A tryptophan at the very end of the chain is the most distinctive residue of the binding site on this target, a lipopolysaccharide-assembly protein from Bacteroidota. The binder is a 113-residue nanobody, numbered sequentially rather than by an antibody scheme. All structures and binding effects here are computed estimates that only experiments could confirm.

Target sequence: MKPVSGFRWIIRTFFIIHFSLFINSCGVYSFTGTTLSPDLKSITISNFTMATAGGPANLALNFNEKLKEYYQRYTNLKVLPNNGDLSLEGSITNYDLLAVAPTASDQAGLNRLQVTVQVRFVNNKDESKNFEQSFSFYQDFPQNQTLTQNEGRLVPKILDQLVLDIFNKTAADW

Starting nanobody: DVQLQASGGGSVQAGGSLRLSCVASQNLPSFVPVGWYRQVPGSQRERVALIAGERIEYAGSVEGRFTISRDNAKNSIYLQMNNLKPEDSAVYYCRAFYKGDYWGQGTQVTVSS

Here is the predicted structure of the unmutated complex.
């Protein structure tokens, strides 16, 4: 049947057009590009405040320094004192020492040091990326040891992870 | 610039195992977020597994079957995939964010019934 040739050409063209649409859809996200828009050039990181009575006196200072350092060293963003394309602010809301029950007979229980920060993030170029969210992380240590014995070792690890979690939510879009 | 080289894909029967590897062209400090993503043609790319510092996360569909790990001495990131199912068939991409967002070229995983 000679009409079949024209029908097959139309079907082929249809598939080519649909295939092109799929390719075009994937082209919006470069495999080698960053998740940050090219027009995002700066970030303002306001000093986080203490909104809890607990923790070392320098907790917020150390957190603020780690947060700023991470964005300065590991992004192409310029850290500005104000008017950044991105904005971070918030507070440390919890510094808690919790008991964790033993997981097996004969094993000593654990103490859990947990830190929580509340974060407000604003993307001045794309408001759909704005959020307010709590971030929490912890480290455990044996119950036969004191917080004082472990605090200097554990707090930096907790703060480093919180900074990384905030970065992953804001810049990396994980 | 970091270059990521993914490998270890292939064809396997359902219930089988594969181990994916991703080698970085330079040292990635242990705090650098690394992960594995997968994409089926016509679908959005989805996160399968993440290591970010001490935090390890998995997609619900792979939890208990897949294990992400890293060997910083070898600049390598691994995905051990056990009990593979046909729905795990996809191109798998490794990702690292270290002074920029970097992706491997992908490695095909095909799981037959």
């Amino acid at each position: 049947m000679k009409p079949v040739s024209g029908f097959r050409w139309i079907i082929r063209t249809f598939f080519i057009i649909h295939f092109s649409l799929f390719i075009n859809s994937c082209g919006v996200y470069s495999f080698t590009g960053t998740t940050l828009s090219p027009d995002l050039k700066s970030i303002t990181i306001s000093n986080f405040t203490m909104a809890t009575a607990g923790g070392p006196a320098n907790l917020a200072l150390n957190f603020n320094e780690k947060l700023k350092e991470y964005y300065q060293r590991y992004t192409n963003l310029k850290v500005l004192p104000n008017n950044g394309d991105l904005s971070l602010e918030g507070s440390i809301t919890n510094y808690d020492l919790l008991a964790v029950a033993p997981t097996a007979s004969d094993q000593a229980g654990l103490n859990r040091l947990q830190v929580t920060v509340q974060v407000r993030f604003v993307n001045n170029k794309d408001e759909s990326k704005n959020f307010e969210q709590s971030f929490s992380f912890y480290q455990d240590f044996p119950q036969n040891q004191t917080l004082t014995q472990n605090e200097g070792r554990l707090v930096p690890k907790i703060l480093d992870q919180l900074v990384l979690d905030i970065f992953n939510k804001t810049a990396a879009d994980w | 610039d970091v270059q990521l080289q993914a490998s270890g894909g292939g064809s396997v029967q359902a219930g089988g195992s594969l181990r994916l590897s991703c080698v970085a062209s330079q040292n990635l400090p242990s705090f650098v977020p690394v992960g594995w993503y997968r994409q089926v043609p016509g679908s959005q790319r989805e996160r399968v597994a993440l290591i970010a510092g001490e935090r390890i996360e998995y997609a619900g569909s792979v939890e208990g079957r897949f294990t992400i790990s890293r060997d910083n001495a070898k600049n390598s990131i691994y995905l051990q995939m056990n009990n593979l199912k046909p729905e795990d068939s996809a191109v798998y991409y490794c990702r690292a964010f270290y002074k920029g967002d970097y992706w491997g070229q992908g490695t095909q995983v095909t799981v037959s019934s």

At the start, the binder's Y37, R47, L50 and R95 gather around that tryptophan, W174. In CDR1, binder F31 lies against target Y70 and Y74, while P33 meets target L164, N168 and W174. In CDR2, E54 and R55 make polar contacts with a target strand and helix, and in CDR3, Y98 and K99 rest on target Y74. Each mutant is made from the current lead and compared with it, beginning with this design.

How would Y98R change the binder's engagement with the target?

Result: Predicted engagement is about the same, and the substitution is not kept. The tyrosine lies against target Y74, whereas arginine finds no lasting partner. Binder F31 also leaves target Y70, but R95 gains a hydrogen bond to the target backbone at D173 and D101 meets target G33, which may offset the losses.

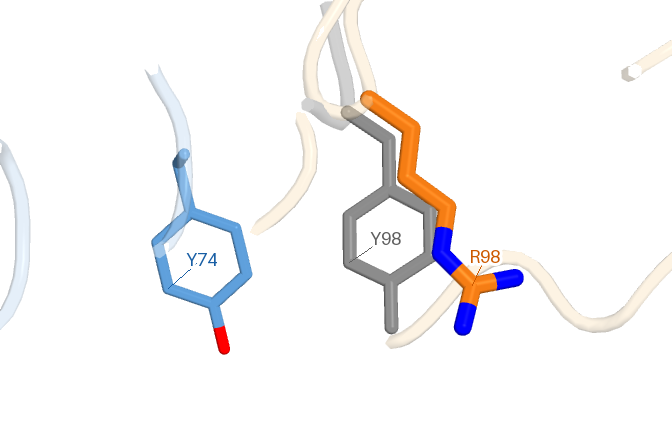
Y98R near target Y74, with the old side chain in gray, the new one in orange and the target in blue. The close-ups each come from a single predicted structure, whose polar contacts are dashed; only those that persist from model to model count as bonds in the text.

True or false: K99R strengthens binding to the target.

Result: False; predicted binding is essentially unchanged, so lysine stays. Arginine keeps the contact with target Y74, leans on R73 and donates a hydrogen bond to its backbone. These added contacts bring no clear benefit in this design.

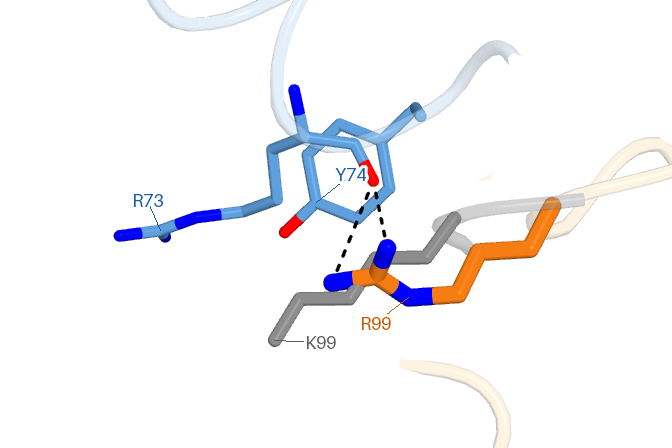
K99R beside target R73 and Y74.

Is binding to the target preserved, improved, or reduced following P33I?

Result: Improved, by prediction, and this mutant becomes the current lead. Isoleucine keeps proline's contacts with target L164 and N168 but trades W174 for F167. The binder shifts, bringing its F31 onto target L164 while L50, A52 and R95 each give up a contact. A branched aliphatic side chain plausibly suits this largely hydrophobic helix face.

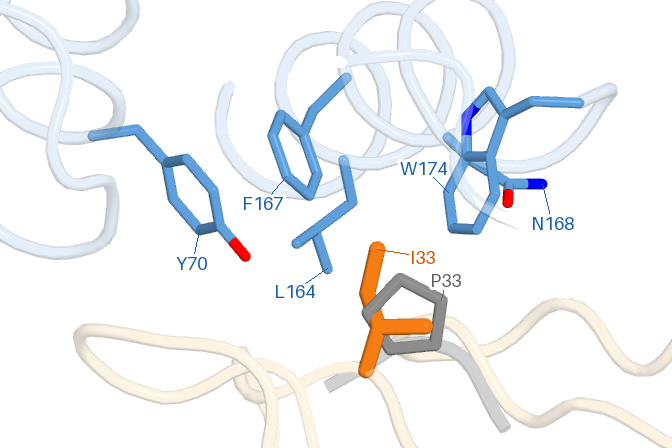
P33I among target Y70, L164, F167, N168 and W174.

Is K99R worth making now that I33 is in place?

Result: Not for binding; no real change is expected, and the current lead stands. Lysine rests against target R73 and Y74, and arginine exchanges that packing for a hydrogen bond to the R73 backbone. Binder I33 also loses touch with target L164, so gain and loss may cancel.

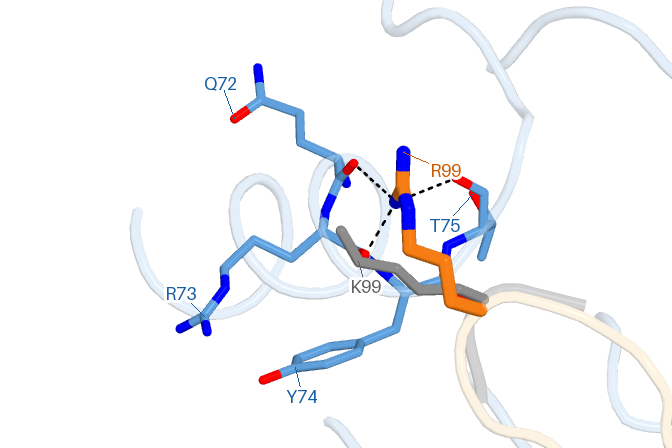
K99R with target Q72, R73, Y74 and T75.

What would E54S + R55K do to engagement with the target?

Result: Predicted engagement weakens greatly, and the pair is dropped. In the current lead, E54 touches target F137 and hydrogen bonds to Q139 and Q161, while R55 bonds to the target backbone at S136 and forms a salt bridge with D165. The mutant cannot be placed reliably, so its contacts are unknown. Lysine keeps the charge but lacks arginine's spread of hydrogen bond donors, although neither substitution can be blamed alone.

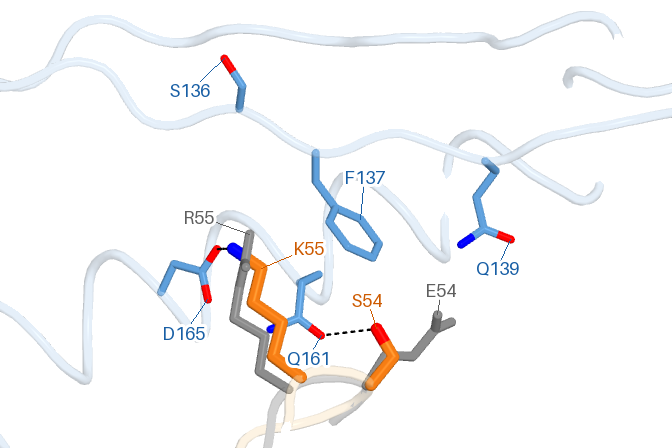
E54S + R55K with target S136, F137, Q139, Q161 and D165.

True or false: K99Q tightens the binder's hold on the target.

Result: False; modelled binding gets weaker, and lysine is retained. Packing against target R73 and Y74 gives way to a hydrogen bond between the backbones of binder Q99 and target Y74. The binder moves, and its F97 reaches target A171. The loss suggests that a long, positively charged side chain suits this end of the target helix better than a shorter, neutral one.

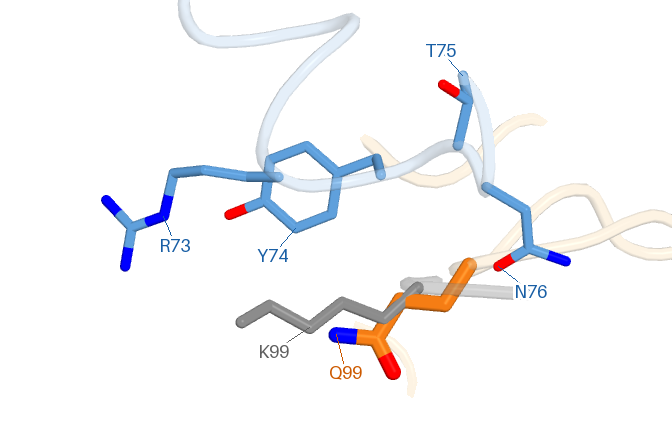
K99Q beside target R73, Y74, T75 and N76.

Does I33P + E54G preserve, improve, or reduce binding?

Result: Predicted binding is sharply reduced, and neither substitution is kept. Proline returns from target F167 to W174, and several starting contacts reappear. Glycine retains the backbone hydrogen bond to target Q161 but loses glutamate's contacts with F137 and Q139. Undoing the favorable isoleucine probably explains part of the fall, and a more flexible CDR2 may add to it.

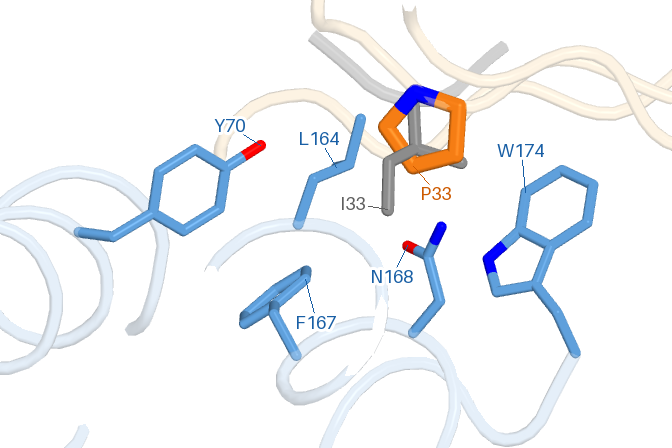
I33P among target Y70, L164, F167, N168 and W174.

Would S30E be a worthwhile change to the binder?

Result: Probably, yes. A gain in binding is predicted, making this the current lead. Neither serine nor glutamate at this CDR1 position holds a steady contact with the target. Elsewhere, binder P29 settles on target Y74 and the K99 backbone hydrogen bonds to target N76. The effect appears indirect, and the contacts do not reveal its cause.

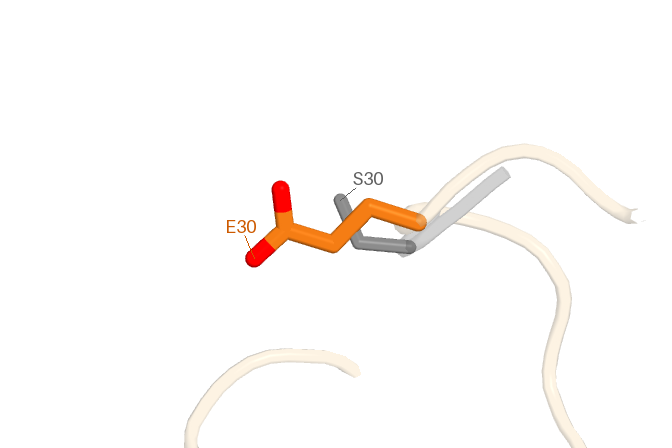
S30E, with the old binder laid onto the new pose and no target residue near enough to draw.

How would engagement with the target respond to E54P + K99G?

Result: It is predicted to weaken severely, so the current lead is unchanged. Before the change, binder E54 uses its backbone to bond to target Q161, and K99 does likewise with Y74 and N76. Afterward, no dependable arrangement of the complex emerges. Proline restricts a backbone and glycine loosens it, so either could disturb these bonds, and both original side chains are lost too.

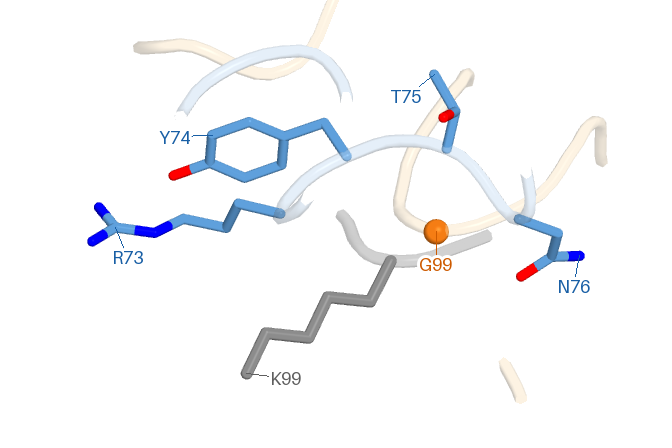
K99G beside target R73, Y74, T75 and N76.

True or false: F31I in the binder strengthens binding.

Result: False; computed binding stays about level, and phenylalanine remains. Both residues touch target L164 and make a backbone hydrogen bond to Y70. Isoleucine gives up target D160 and lies against the rings of Y70 and Y74, suggesting that an aliphatic side chain can stand in for an aromatic one here.

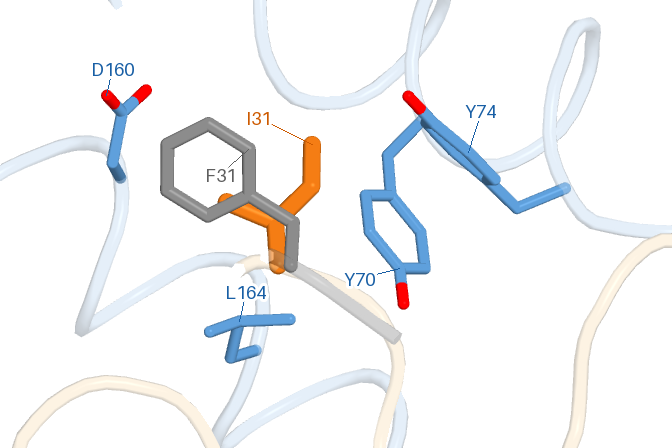
F31I among target Y70, Y74, D160 and L164.

Is binding preserved, improved, or reduced after I33R + Y98G?

Result: Greatly reduced in the prediction, and the mutant is set aside. Arginine hydrogen bonds to target N168 and reaches W174 but leaves F167, while glycine gives up the contact with target Y74. As the binder shifts, its F31 loses target Y70 and D160, and E54 loses its bond to target Q139. A charge on the hydrophobic helix face, a slacker CDR3, or both could be responsible.

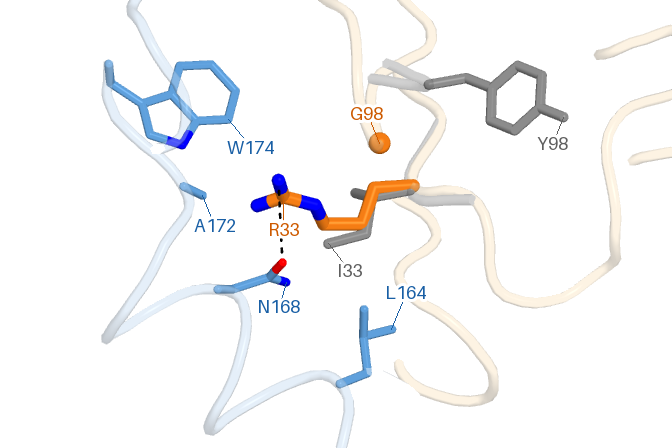
I33R + Y98G with target L164, N168, A172 and W174, the old binder laid onto the new pose.

Is K99R worth making in a binder that carries both E30 and I33?

Result: Probably, yes; binding is predicted to rise, and the mutant becomes the current lead. Arginine preserves lysine's backbone bonds to target Y74 and N76, adding packing on Y74 and a hydrogen bond to the R73 backbone. The pose adjusts, and binder F97 leaves target W174. Since this substitution was neutral before S30E, its value seems to depend on how the loop is already seated.

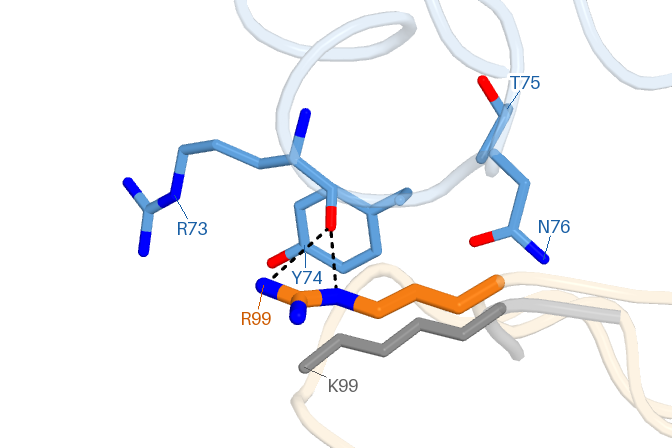
K99R against target R73, Y74, T75 and N76.

How would F31L + Y98F alter the binder's engagement?

Result: Modelled engagement strengthens, and both substitutions join the current lead. Leucine keeps the backbone bond to target Y70 and the contacts with Y74 and D160, while trading L164 for packing on Y70. Phenylalanine sits on target Y74 as tyrosine did, so the hydroxyl appears dispensable. The binder resettles, with P29 reaching target R73 and both I33 and Y37 meeting target W174. The credit cannot be divided between the two substitutions.

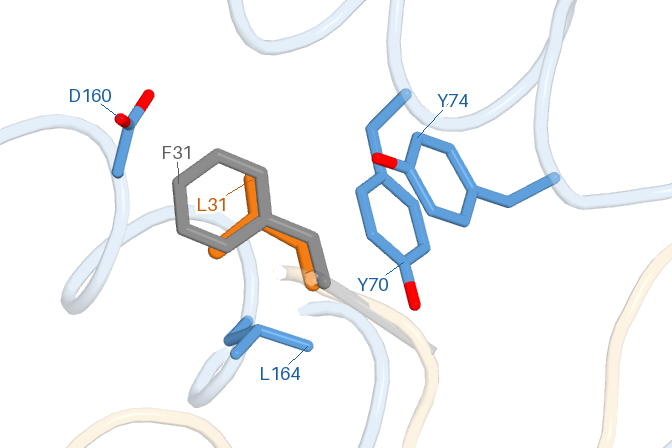
F31L among target Y70, Y74, D160 and L164.

True or false: E54S on its own improves binding.

Result: False; expected binding is much the same, and glutamate stays. Serine loses the hydrogen bond to target Q139 but still touches F137 and bonds through its backbone to Q161. Binder P29 slips off target R73. The Q139 bond thus looks optional, which casts suspicion on R55K in the earlier pair, though that mutant had a different background.

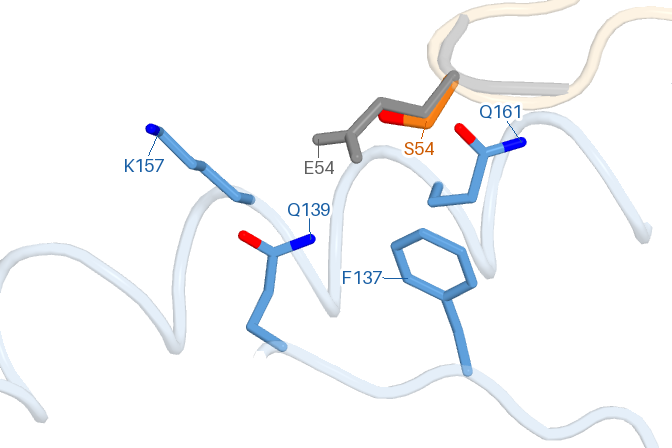
E54S near target F137, Q139, K157 and Q161.

Following V32N + I33Y, is binding preserved, improved, or reduced?

Result: Predicted binding is much reduced, and the pair is discarded. Valine rests on target Y74, whereas asparagine bonds to Y70 and touches L164. Tyrosine bonds to the target backbone at L164 but loses isoleucine's contact with F167. In the altered pose, binder L31 no longer lies against target Y70 or Y74. The new hydrogen bonds apparently fail to repay the lost hydrophobic packing.

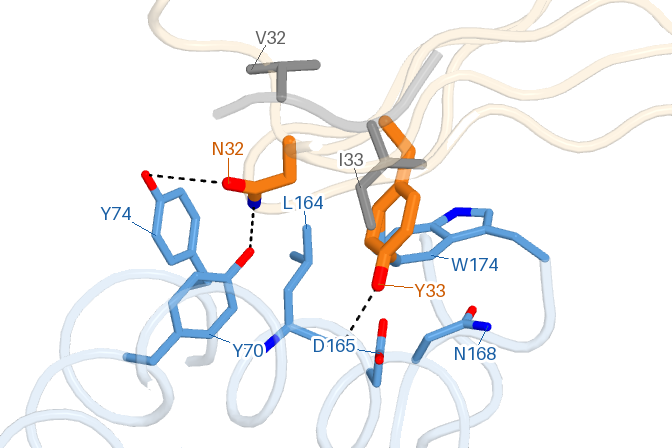
V32N + I33Y with target Y70, Y74, L164, D165, N168 and W174, the old binder laid onto the new pose.

Would R99K be worth making in the current lead?

Result: Probably not; binding is predicted to fall, so arginine is kept. Here arginine hydrogen bonds to the target backbone at Q72, R73 and T75, and of these lysine retains only the Q72 bond. The binder moves, and its D101 loses its hydrogen bonds to target T35. Arginine's broad guanidinium group likely spans these carbonyls better than lysine's amine can in this pose.

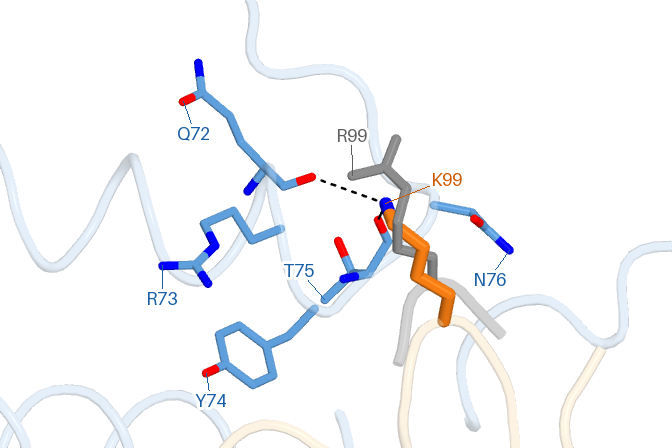
R99K beside target Q72, R73, Y74, T75 and N76.

How would F98M affect engagement with the target?

Result: Computed engagement weakens greatly, and phenylalanine stays. Its ring lies against target Y74, which methionine only grazes. Binder R99 gains packing on target R73, but P29, R95 and F97 lose contacts with target R73, T35 and L36, respectively. The ring may brace CDR3 in this particular pose; it cannot be a general requirement, since Y98R was tolerated in the starting design.

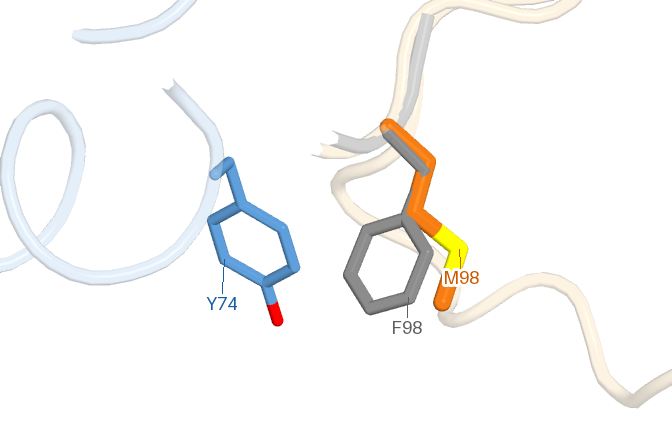
F98M near target Y74, with the old binder laid onto the new pose.

The best design overall carries S30E + F31L + P33I + Y98F + K99R. It is predicted to bind far better than the starting nanobody, and its interface is modelled with confidence.

Final sequence: DVQLQASGGGSVQAGGSLRLSCVASQNLPELVIVGWYRQVPGSQRERVALIAGERIEYAGSVEGRFTISRDNAKNSIYLQMNNLKPEDSAVYYCRAFFRGDYWGQGTQVTVSS

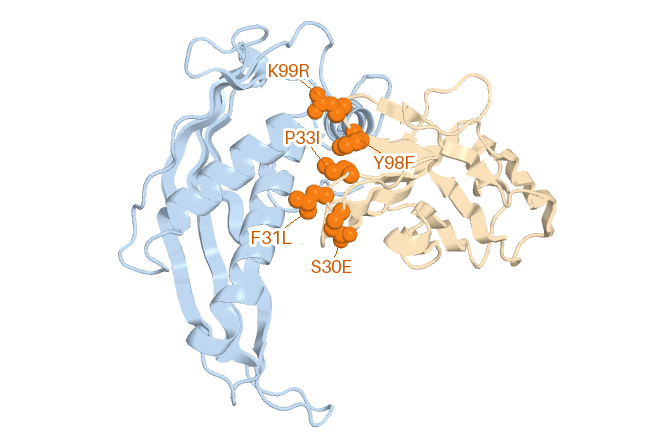
The whole final complex, with the target in pale blue, the binder in pale orange and the side chains that differ from the start as orange spheres.

The predictions favor a binder that covers this target's exposed hydrophobic residues. Binder P29, L31, V32, F98 and R99 surround target Y74, while I33 spans target L164, F167, N168 and W174. Binder Y37, R47, L50, R95 and F97 also press on W174. Isoleucine is the preferred residue tried at binder position 33, position 31 accepts several hydrophobic side chains, and position 98 favors phenylalanine over methionine in the final setting.

Around that core, the predictions favor arginine at binder position 99, bonding to the target backbone, once the indirectly helpful E30 is present. Binder R55, paired with target D165, seems prudent to keep, while position 54 accepts glutamate or serine. Changes to avoid include glutamine at 99 and, on the weaker evidence of paired substitutions, arginine or tyrosine at 33, asparagine at 32, and glycine or proline at the CDR2 and CDR3 contact positions tried. An added hydrogen bond that costs hydrophobic packing should not be expected to improve binding.